# Minibinder variants against XerC

The target is the site-specific tyrosine recombinase XerC from Pirellulaceae.

Target sequence: MASTLPALVQSYVEYLQRSGHKRRIVNITRQQLDYFVTWCQTQSITANDQISDTTAADYVGHLQNEVDLINGAAIGIRIVRERVTKLRRLFEWLARETNFSSDIAATVPPIDKRGKANLPSNSRYDQKLPA

Starting minibinder: MSEEERNVRRVAWNIFQLIDFLFQKGFSEEEVKELANKYIDEKVKEYGLSKKAEKKAKEFMEDVFERMASRYREIRKVEAEEQ

A model of the two together, with the target as the first chain:
């Protein structure tokens, strides 16, 4: 039975709260993961069984090409790194606590010290700049 | 993917950013929804979106709005309890 991504993020946030994380940290984590959930929704990915072994890399590629709506500038590398870190921790938790694939969980790309992801050579963002 | 589909995805992503930004700035739910609808109406005209594409964008906006409104109600409830 597939769970919706919003429900999974809610369960993860509740886990963080029970684990004693400060409310500010929990709220920031929920906010950062909502970016992933919403991006997935634009890709017609709404449940955990629709996440594939390319989904995380595609999201990271999207983040690296994202332009802030208000000022028209690329989002900062610190923001990209933070969102990717939150995604990695969610995937690790899902693999531990649910039937989520550990192979898929391991697909979150590393971010180098300049904030660039090492995307697979067959990533759509390696071959094409998004509009 | 068609140019129209690409534009709908861009509008959808921008709607999310706009809603999140407005809630962060303390706008009421009514104000946020009004401004989000105005943004969609402007983009429908600018991109020449079909009625089907417009419907998709508004359905996406409604879903995002409900999720974000729920999140910000919880944040503000928690802050009030700590005051």
């Amino acid at each position: 039975m597939a769970s919706t991504l919003p429900a999974l993020v809610q369960s993860y946030v509740e886990y963080l709260q029970r684990s004693g994380h400060k409310r500010r940290i929990v709220n920031i984590t929920r906010q950062q993961l909502d970016y992933f959930v919403t991006w997935c929704q634009t890709q017609s990915i709404t449940a955990n069984d629709q996440i594939s072994d390319t989904t995380a890399a595609d999201y990271v590629g999207h983040l690296q090409n994202e332009v802030d709506l208000i000022n028209g500038a690329a989002i900062g590398i610190r923001i990209v790194r933070e969102r990717v870190t939150k995604l990695r921790r969610l995937f690790e938790w899902l693999a531990r606590e649910t039937n989520f694939s550990s192979d898929i969980a391991a697909t979150v790309p590393p971010i180098d010290k300049r904030g660039k992801a090492n995307l697979p050579s067959n990533s759509r963002y390696d071959q094409k700049l998004p509009a | 993917m068609s140019e129209e589909e690409r534009n709908v995805r861009r509008v959808a992503w921008n709607i999310f950013q706009l809603i999140d930004f407005l809630f962060q700035k303390g706008f009421s739910e009514e104000e946020v929804k009004e401004l989000a609808n105005k943004y969609i109406d402007e983009k429908v005209k600018e991109y020449g979106l079909s009625k089907k594409a417009e419907k998709k964008a508004k359905e996406f906006m409604e879903d995002v709005f409900e999720r974000m409104a729920s999140r910000y109600r919880e944040i503000r409830k928690v802050e009030a309890e700590e005051q």

All structures and binding outcomes here are computed predictions, not laboratory measurements.

## 1. F16W

Phe16, on the binder's first helix, rests against the target's Asp34, Tyr35 and Thr38. Could F16W cost the binder some of its grip?

Yes, the predicted grip loosens sharply, and the starting design is kept. The variant cannot be placed reliably on the target, so its contacts are unknown. Tryptophan's double ring is probably too large for this spot.

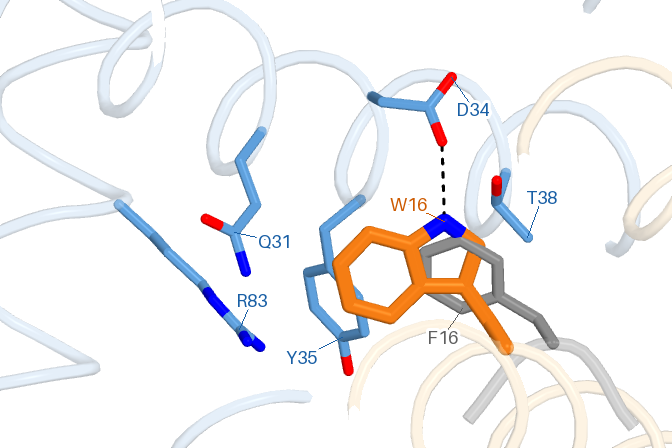
F16W, with the old side chain in gray, the new one in orange, and target residues Gln31, Asp34, Tyr35, Thr38 and Arg83 in blue. Throughout, dashed lines are the polar contacts of just the one model drawn; only those that persist from model to model count as bonds in the text.

## 2. R9L

The binder's Arg9, on helix 1, touches and hydrogen-bonds to target Gln43, but lies near the like charge of target Arg124. Is there any binding benefit from R9L?

None. It is a predicted liability and is dropped. Leucine contacts target Thr42 instead, and losing the hydrogen bond probably outweighs any relief from repulsion.

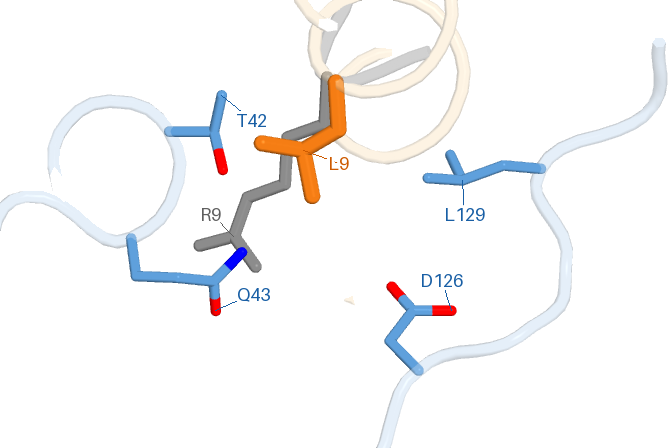
R9L with target residues Thr42, Gln43, Asp126 and Leu129.

## 3. A12Q

Ala12, on binder helix 1, only grazes the target's Thr42. Can you tell whether A12Q compromises binding?

It doesn't; it strengthens predicted binding, and this variant becomes the best design so far. Gln12 settles against Thr42, suggesting that the longer side chain reaches surface that alanine leaves uncovered.

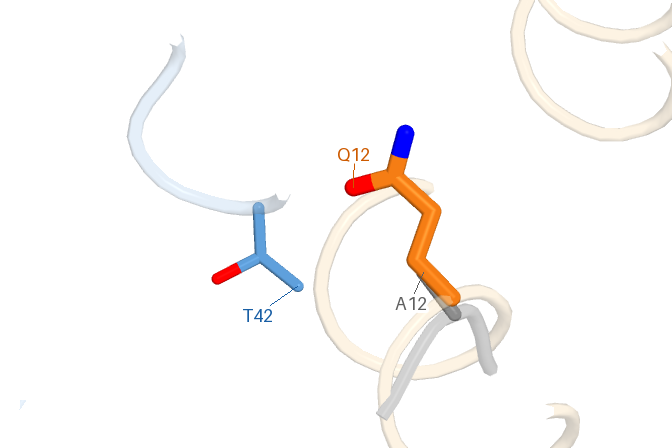
A12Q beside the target's Thr42.

## 4. V64Y

Val64, on binder helix 3, makes faint contact with target Thr38 and Gln41. Does the V64Y variant enhance binding?

No, it greatly reduces predicted binding, so valine stays. No dependable model of the complex emerges. A plausible explanation is that the aromatic ring cannot fit where the compact valine sits.

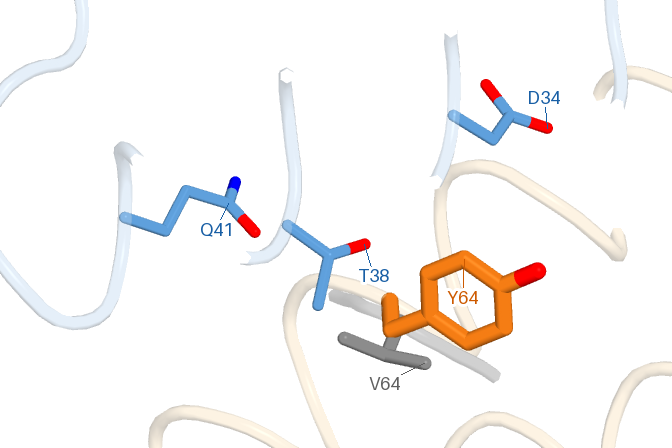
V64Y with target residues Asp34, Thr38 and Gln41.

## 5. R71I

On binder helix 3, Arg71 lies against target Arg30 and Gln31 and forms a salt bridge with target Asp34. What does R71I do to affinity?

It raises predicted affinity substantially, making A12Q/R71I the best design so far. Ile71 gives up the salt bridge but nestles against all three residues. Binder Trp13 gains a hydrogen bond to target His62, and binder Asp20 gains one to target Gln31, along with packing against target Tyr35. Binder Gln12 eases away from target Thr42.

A compact hydrophobic side chain may fit this patch better than a long, positive one beside Arg30, especially as binder Arg67 already pairs with Asp34.

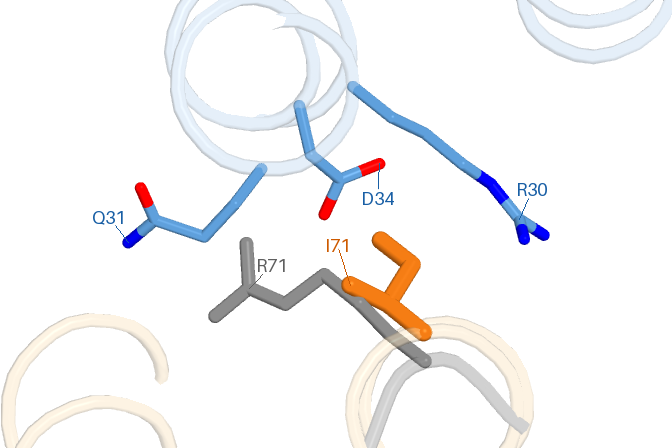
R71I among the target's Arg30, Gln31 and Asp34.

## 6. K77M

Lys77, on binder helix 3, holds its positive charge near target Arg23. Could K77M loosen the binder's hold?

No, the modelled hold stays about as before, and lysine is retained. Methionine just brushes Arg23, while binder Trp13 loses its bond to target His62 and binder Arg67 its packing against target Asp34. The repulsion may be too mild to matter, or those losses may offset its removal.

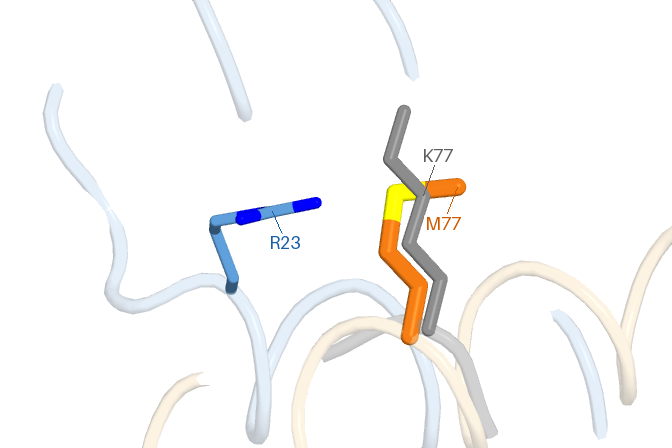
K77M near the target's Arg23.

## 7. Q12M

The binder's Gln12 now only skims target Thr42. Does Q12M bring any binding benefit?

Neither benefit nor harm is predicted, so glutamine remains. Methionine restores packing against Thr42, but the bond from binder Trp13 to target His62 disappears. Since the two similarly sized residues perform alike, length may count for more than polarity here.

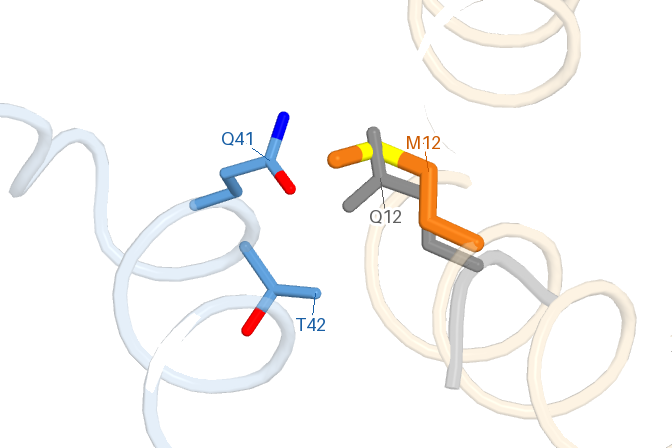
Q12M with target residues Gln41 and Thr42.

## 8. F16N

The ring of binder Phe16 still covers target Asp34, Tyr35 and Thr38. Would you say F16N compromises binding?

No, predicted binding is essentially intact, though the replacement is not adopted. Asn16 keeps the contacts with Tyr35 and Thr38, and binder Gln17 gains a hydrogen bond to the backbone of target Val67. Binder Arg9 loses its bond to target Gln43, and binder Met68 its contact with Asp34. The ring appears dispensable, perhaps because the new bond compensates.

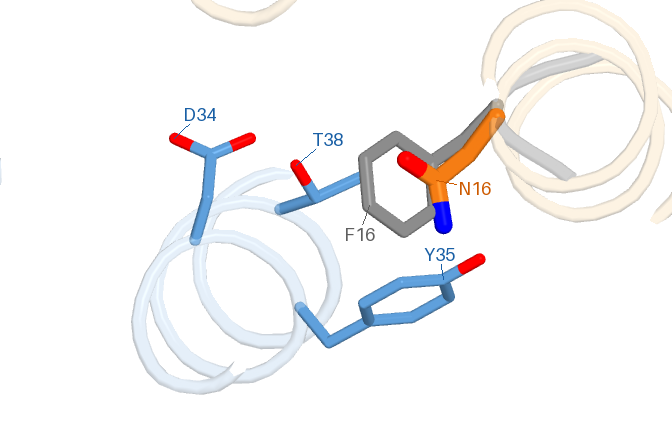
F16N facing the target's Asp34, Tyr35 and Thr38.

## 9. L18I

Leu18, on binder helix 1, leans on Leu69 in a target loop. Does the L18I variant enhance binding?

No, computed binding is practically unaltered, and leucine is kept. Isoleucine makes the same contact, although binder Arg67 loses its packing against target Asp34. Either hydrophobic shape seems to suit Leu69.

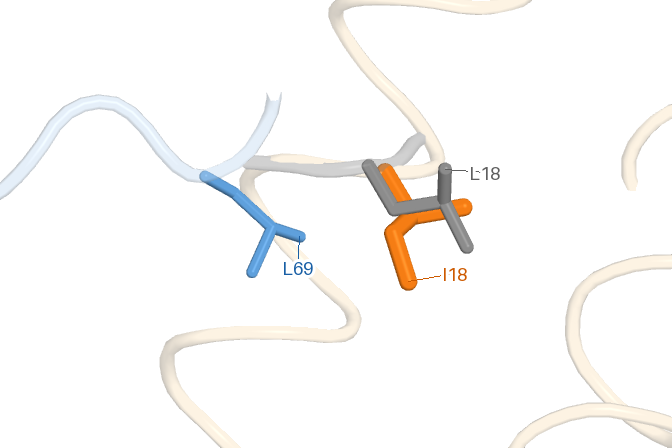
L18I next to the target's Leu69.

## 10. F60H

Phe60, on binder helix 3, lies across target Thr38, Gln41 and Thr42. What does F60H do to affinity?

Nothing meaningful; predicted affinity holds steady, and phenylalanine stays. The smaller, more polar histidine makes only glancing contact with Thr38 and Gln41, which suggests that close packing here contributes little.

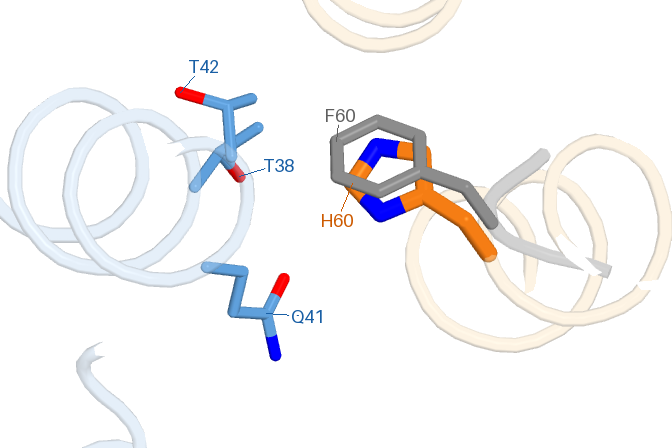
F60H with target residues Thr38, Gln41 and Thr42.

## 11. Y72G

Tyr72, on binder helix 3, scarcely reaches target Gln31. Could Y72G cost the binder some of its grip?

Yes, the predicted grip loosens drastically, and the variant is discarded. Glycine has no lasting target contact. On binder helix 1, Trp13 loses its packing against target Tyr35 and its bond to target His62. Binder Gln17 trades its hydrogen bond to the target's Leu69 backbone for bonds to target Glu66 and the Val67 backbone.

The faint direct contact hardly explains so large an effect. Glycine may destabilize the helix or remove support within the binder, shifting the rest of the interface.

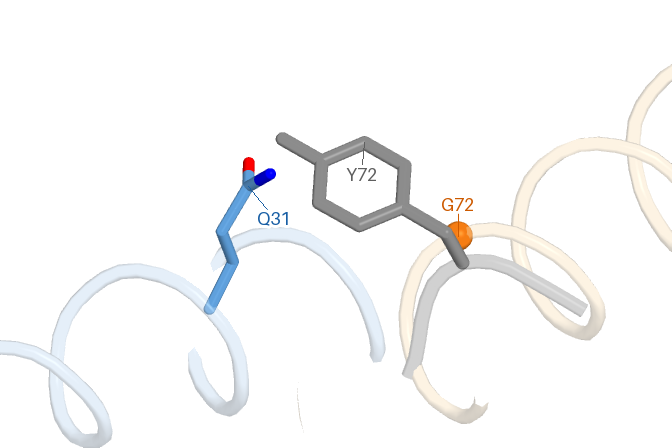
Y72G near the target's Gln31.

## 12. D63Q

In the best design so far, helix 3 residue Asp63 lightly touches target Gln41. Any binding benefit from D63Q?

No benefit and no harm are expected, so aspartate remains. Gln63 hydrogen-bonds to Gln41, and the backbone of binder Glu74 to target Asn27, while binder Trp13 loses its bond to target His62. Surface hydrogen bonds compete with water, which may limit their value.

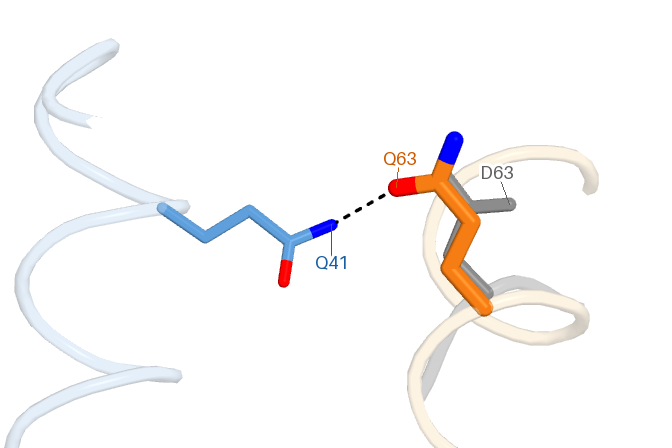
D63Q beside the target's Gln41.

## 13. F16Y

F16Y adds a hydroxyl to the binder ring that sits against target Asp34, Tyr35 and Thr38. Can you tell whether it compromises binding?

It doesn't; modelled binding is about the same, and phenylalanine is retained. Tyr16 preserves the packing and hydrogen-bonds to the Asp34 side chain and the backbones of Asp34 and Tyr35. Binder Tyr72 also bonds to target Gln31. However, binder Met68 leaves Asp34, and binder Glu74 loses its salt bridge with target Arg23, so gains and losses may cancel.

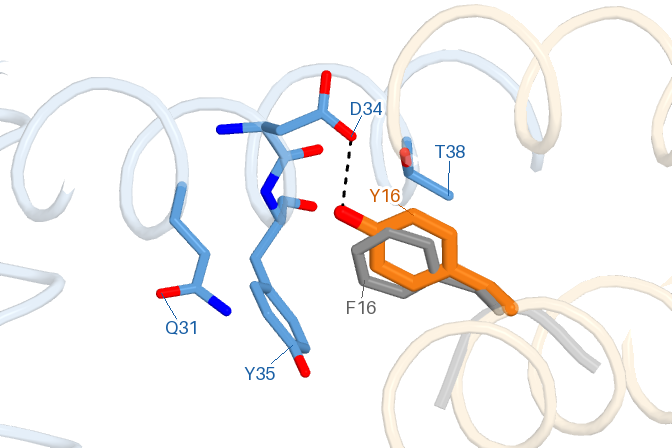
F16Y with target residues Gln31, Asp34, Tyr35 and Thr38.

## 14. E66G

The binder's own Glu66, on helix 3, has no persistent contact with the target. Does the E66G variant enhance binding?

No, predicted binding is effectively unchanged, and glutamate stays. Glycine makes no stable contact either. This part of the helix apparently tolerates losing its side chain better than position 72 does.

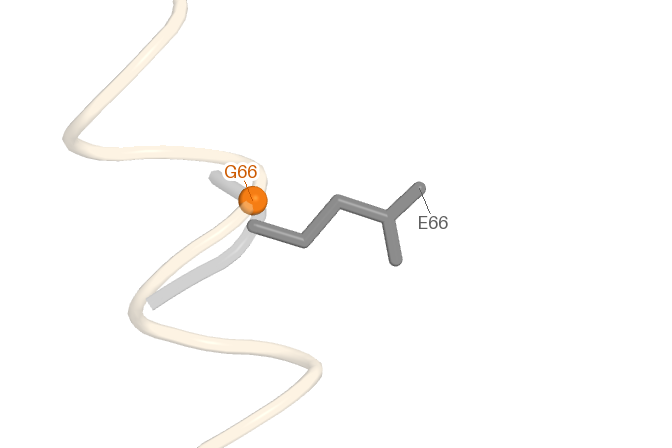
E66G on the binder, with no target residue close enough to be drawn.

## 15. V64Q

Binder Val64 is just within reach of target Thr38 and Gln41. What does V64Q do to affinity?

It lowers predicted affinity, so valine is kept. Glutamine hydrogen-bonds to both residues and presses against Thr38. Yet binder Arg67 and Met68 lose their packing against target Asp34, and binder Trp13 its bond to target His62. As with tyrosine, the extra bulk probably disturbs the surrounding fit.

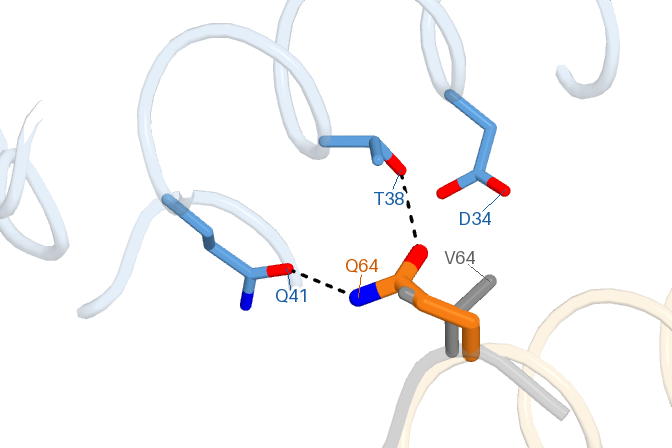
V64Q with the target's Asp34, Thr38 and Gln41.

## 16. D63L

Binder Asp63 has only marginal contact with target Gln41. Could D63L weaken the binder's hold?

No, the computed hold stays much as before, and the replacement is not carried forward. Leucine likewise grazes Gln41. The backbone of binder Glu74 gains a hydrogen bond to target Asn27, while binder Trp13 loses its bond to target His62. Position 63 seems indifferent to acidic, neutral polar or hydrophobic character.

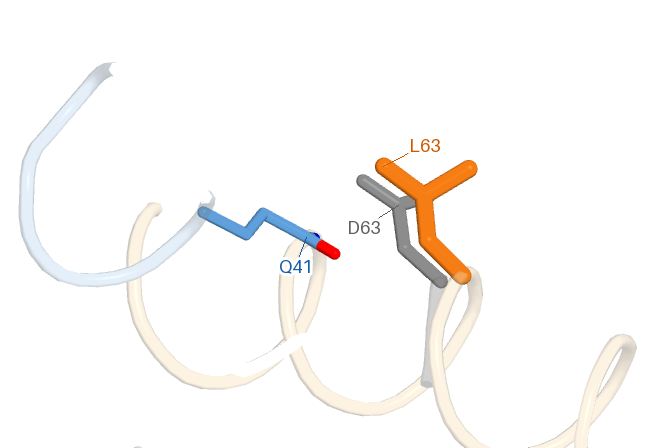
D63L next to the target's Gln41.

## What this target wants from a binder

The best design overall is A12Q/R71I, predicted to bind far better than the start.

Final sequence: MSEEERNVRRVQWNIFQLIDFLFQKGFSEEEVKELANKYIDEKVKEYGLSKKAEKKAKEFMEDVFERMASIYREIRKVEAEEQ

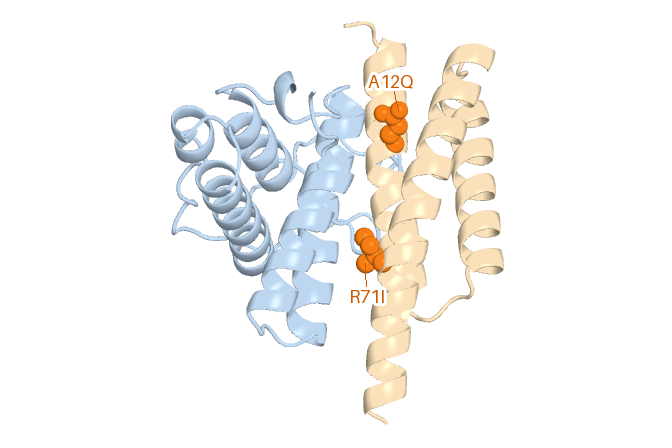
The final complex, with the target in pale blue, the binder in pale orange, and the A12Q/R71I side chains as orange spheres.

The predictions favor an interface built from binder helices 1 and 3. The largest gain comes from compact, hydrophobic isoleucine at position 71, against target Arg30, Gln31 and Asp34. Position 12 does better with glutamine than alanine, and methionine serves about as well. Position 9 prefers hydrogen-bonding arginine to leucine near target Thr42 and Gln43.

In the modelled complex, binder Trp13 lies against target Tyr35, Thr38, Trp39 and His62, while binder Asn14, Gln17, Leu18 and Phe21 cover the target's hydrophobic Leu69 and Ile70. Binder Asp20 hydrogen-bonds to target Gln31 and Tyr35. Salt bridges join binder Arg67 to target Asp34, and binder Glu74 and Glu81 to target Arg23. Of these binder residues only Leu18 is varied, so their importance is inferred from structure.

The predictions tolerate asparagine or tyrosine at binder position 16, and the replacements tried at 18, 60, 63, 66 and 77. They disfavor tryptophan at 16, glycine in place of Tyr72, and larger side chains in place of Val64, even one that adds hydrogen bonds.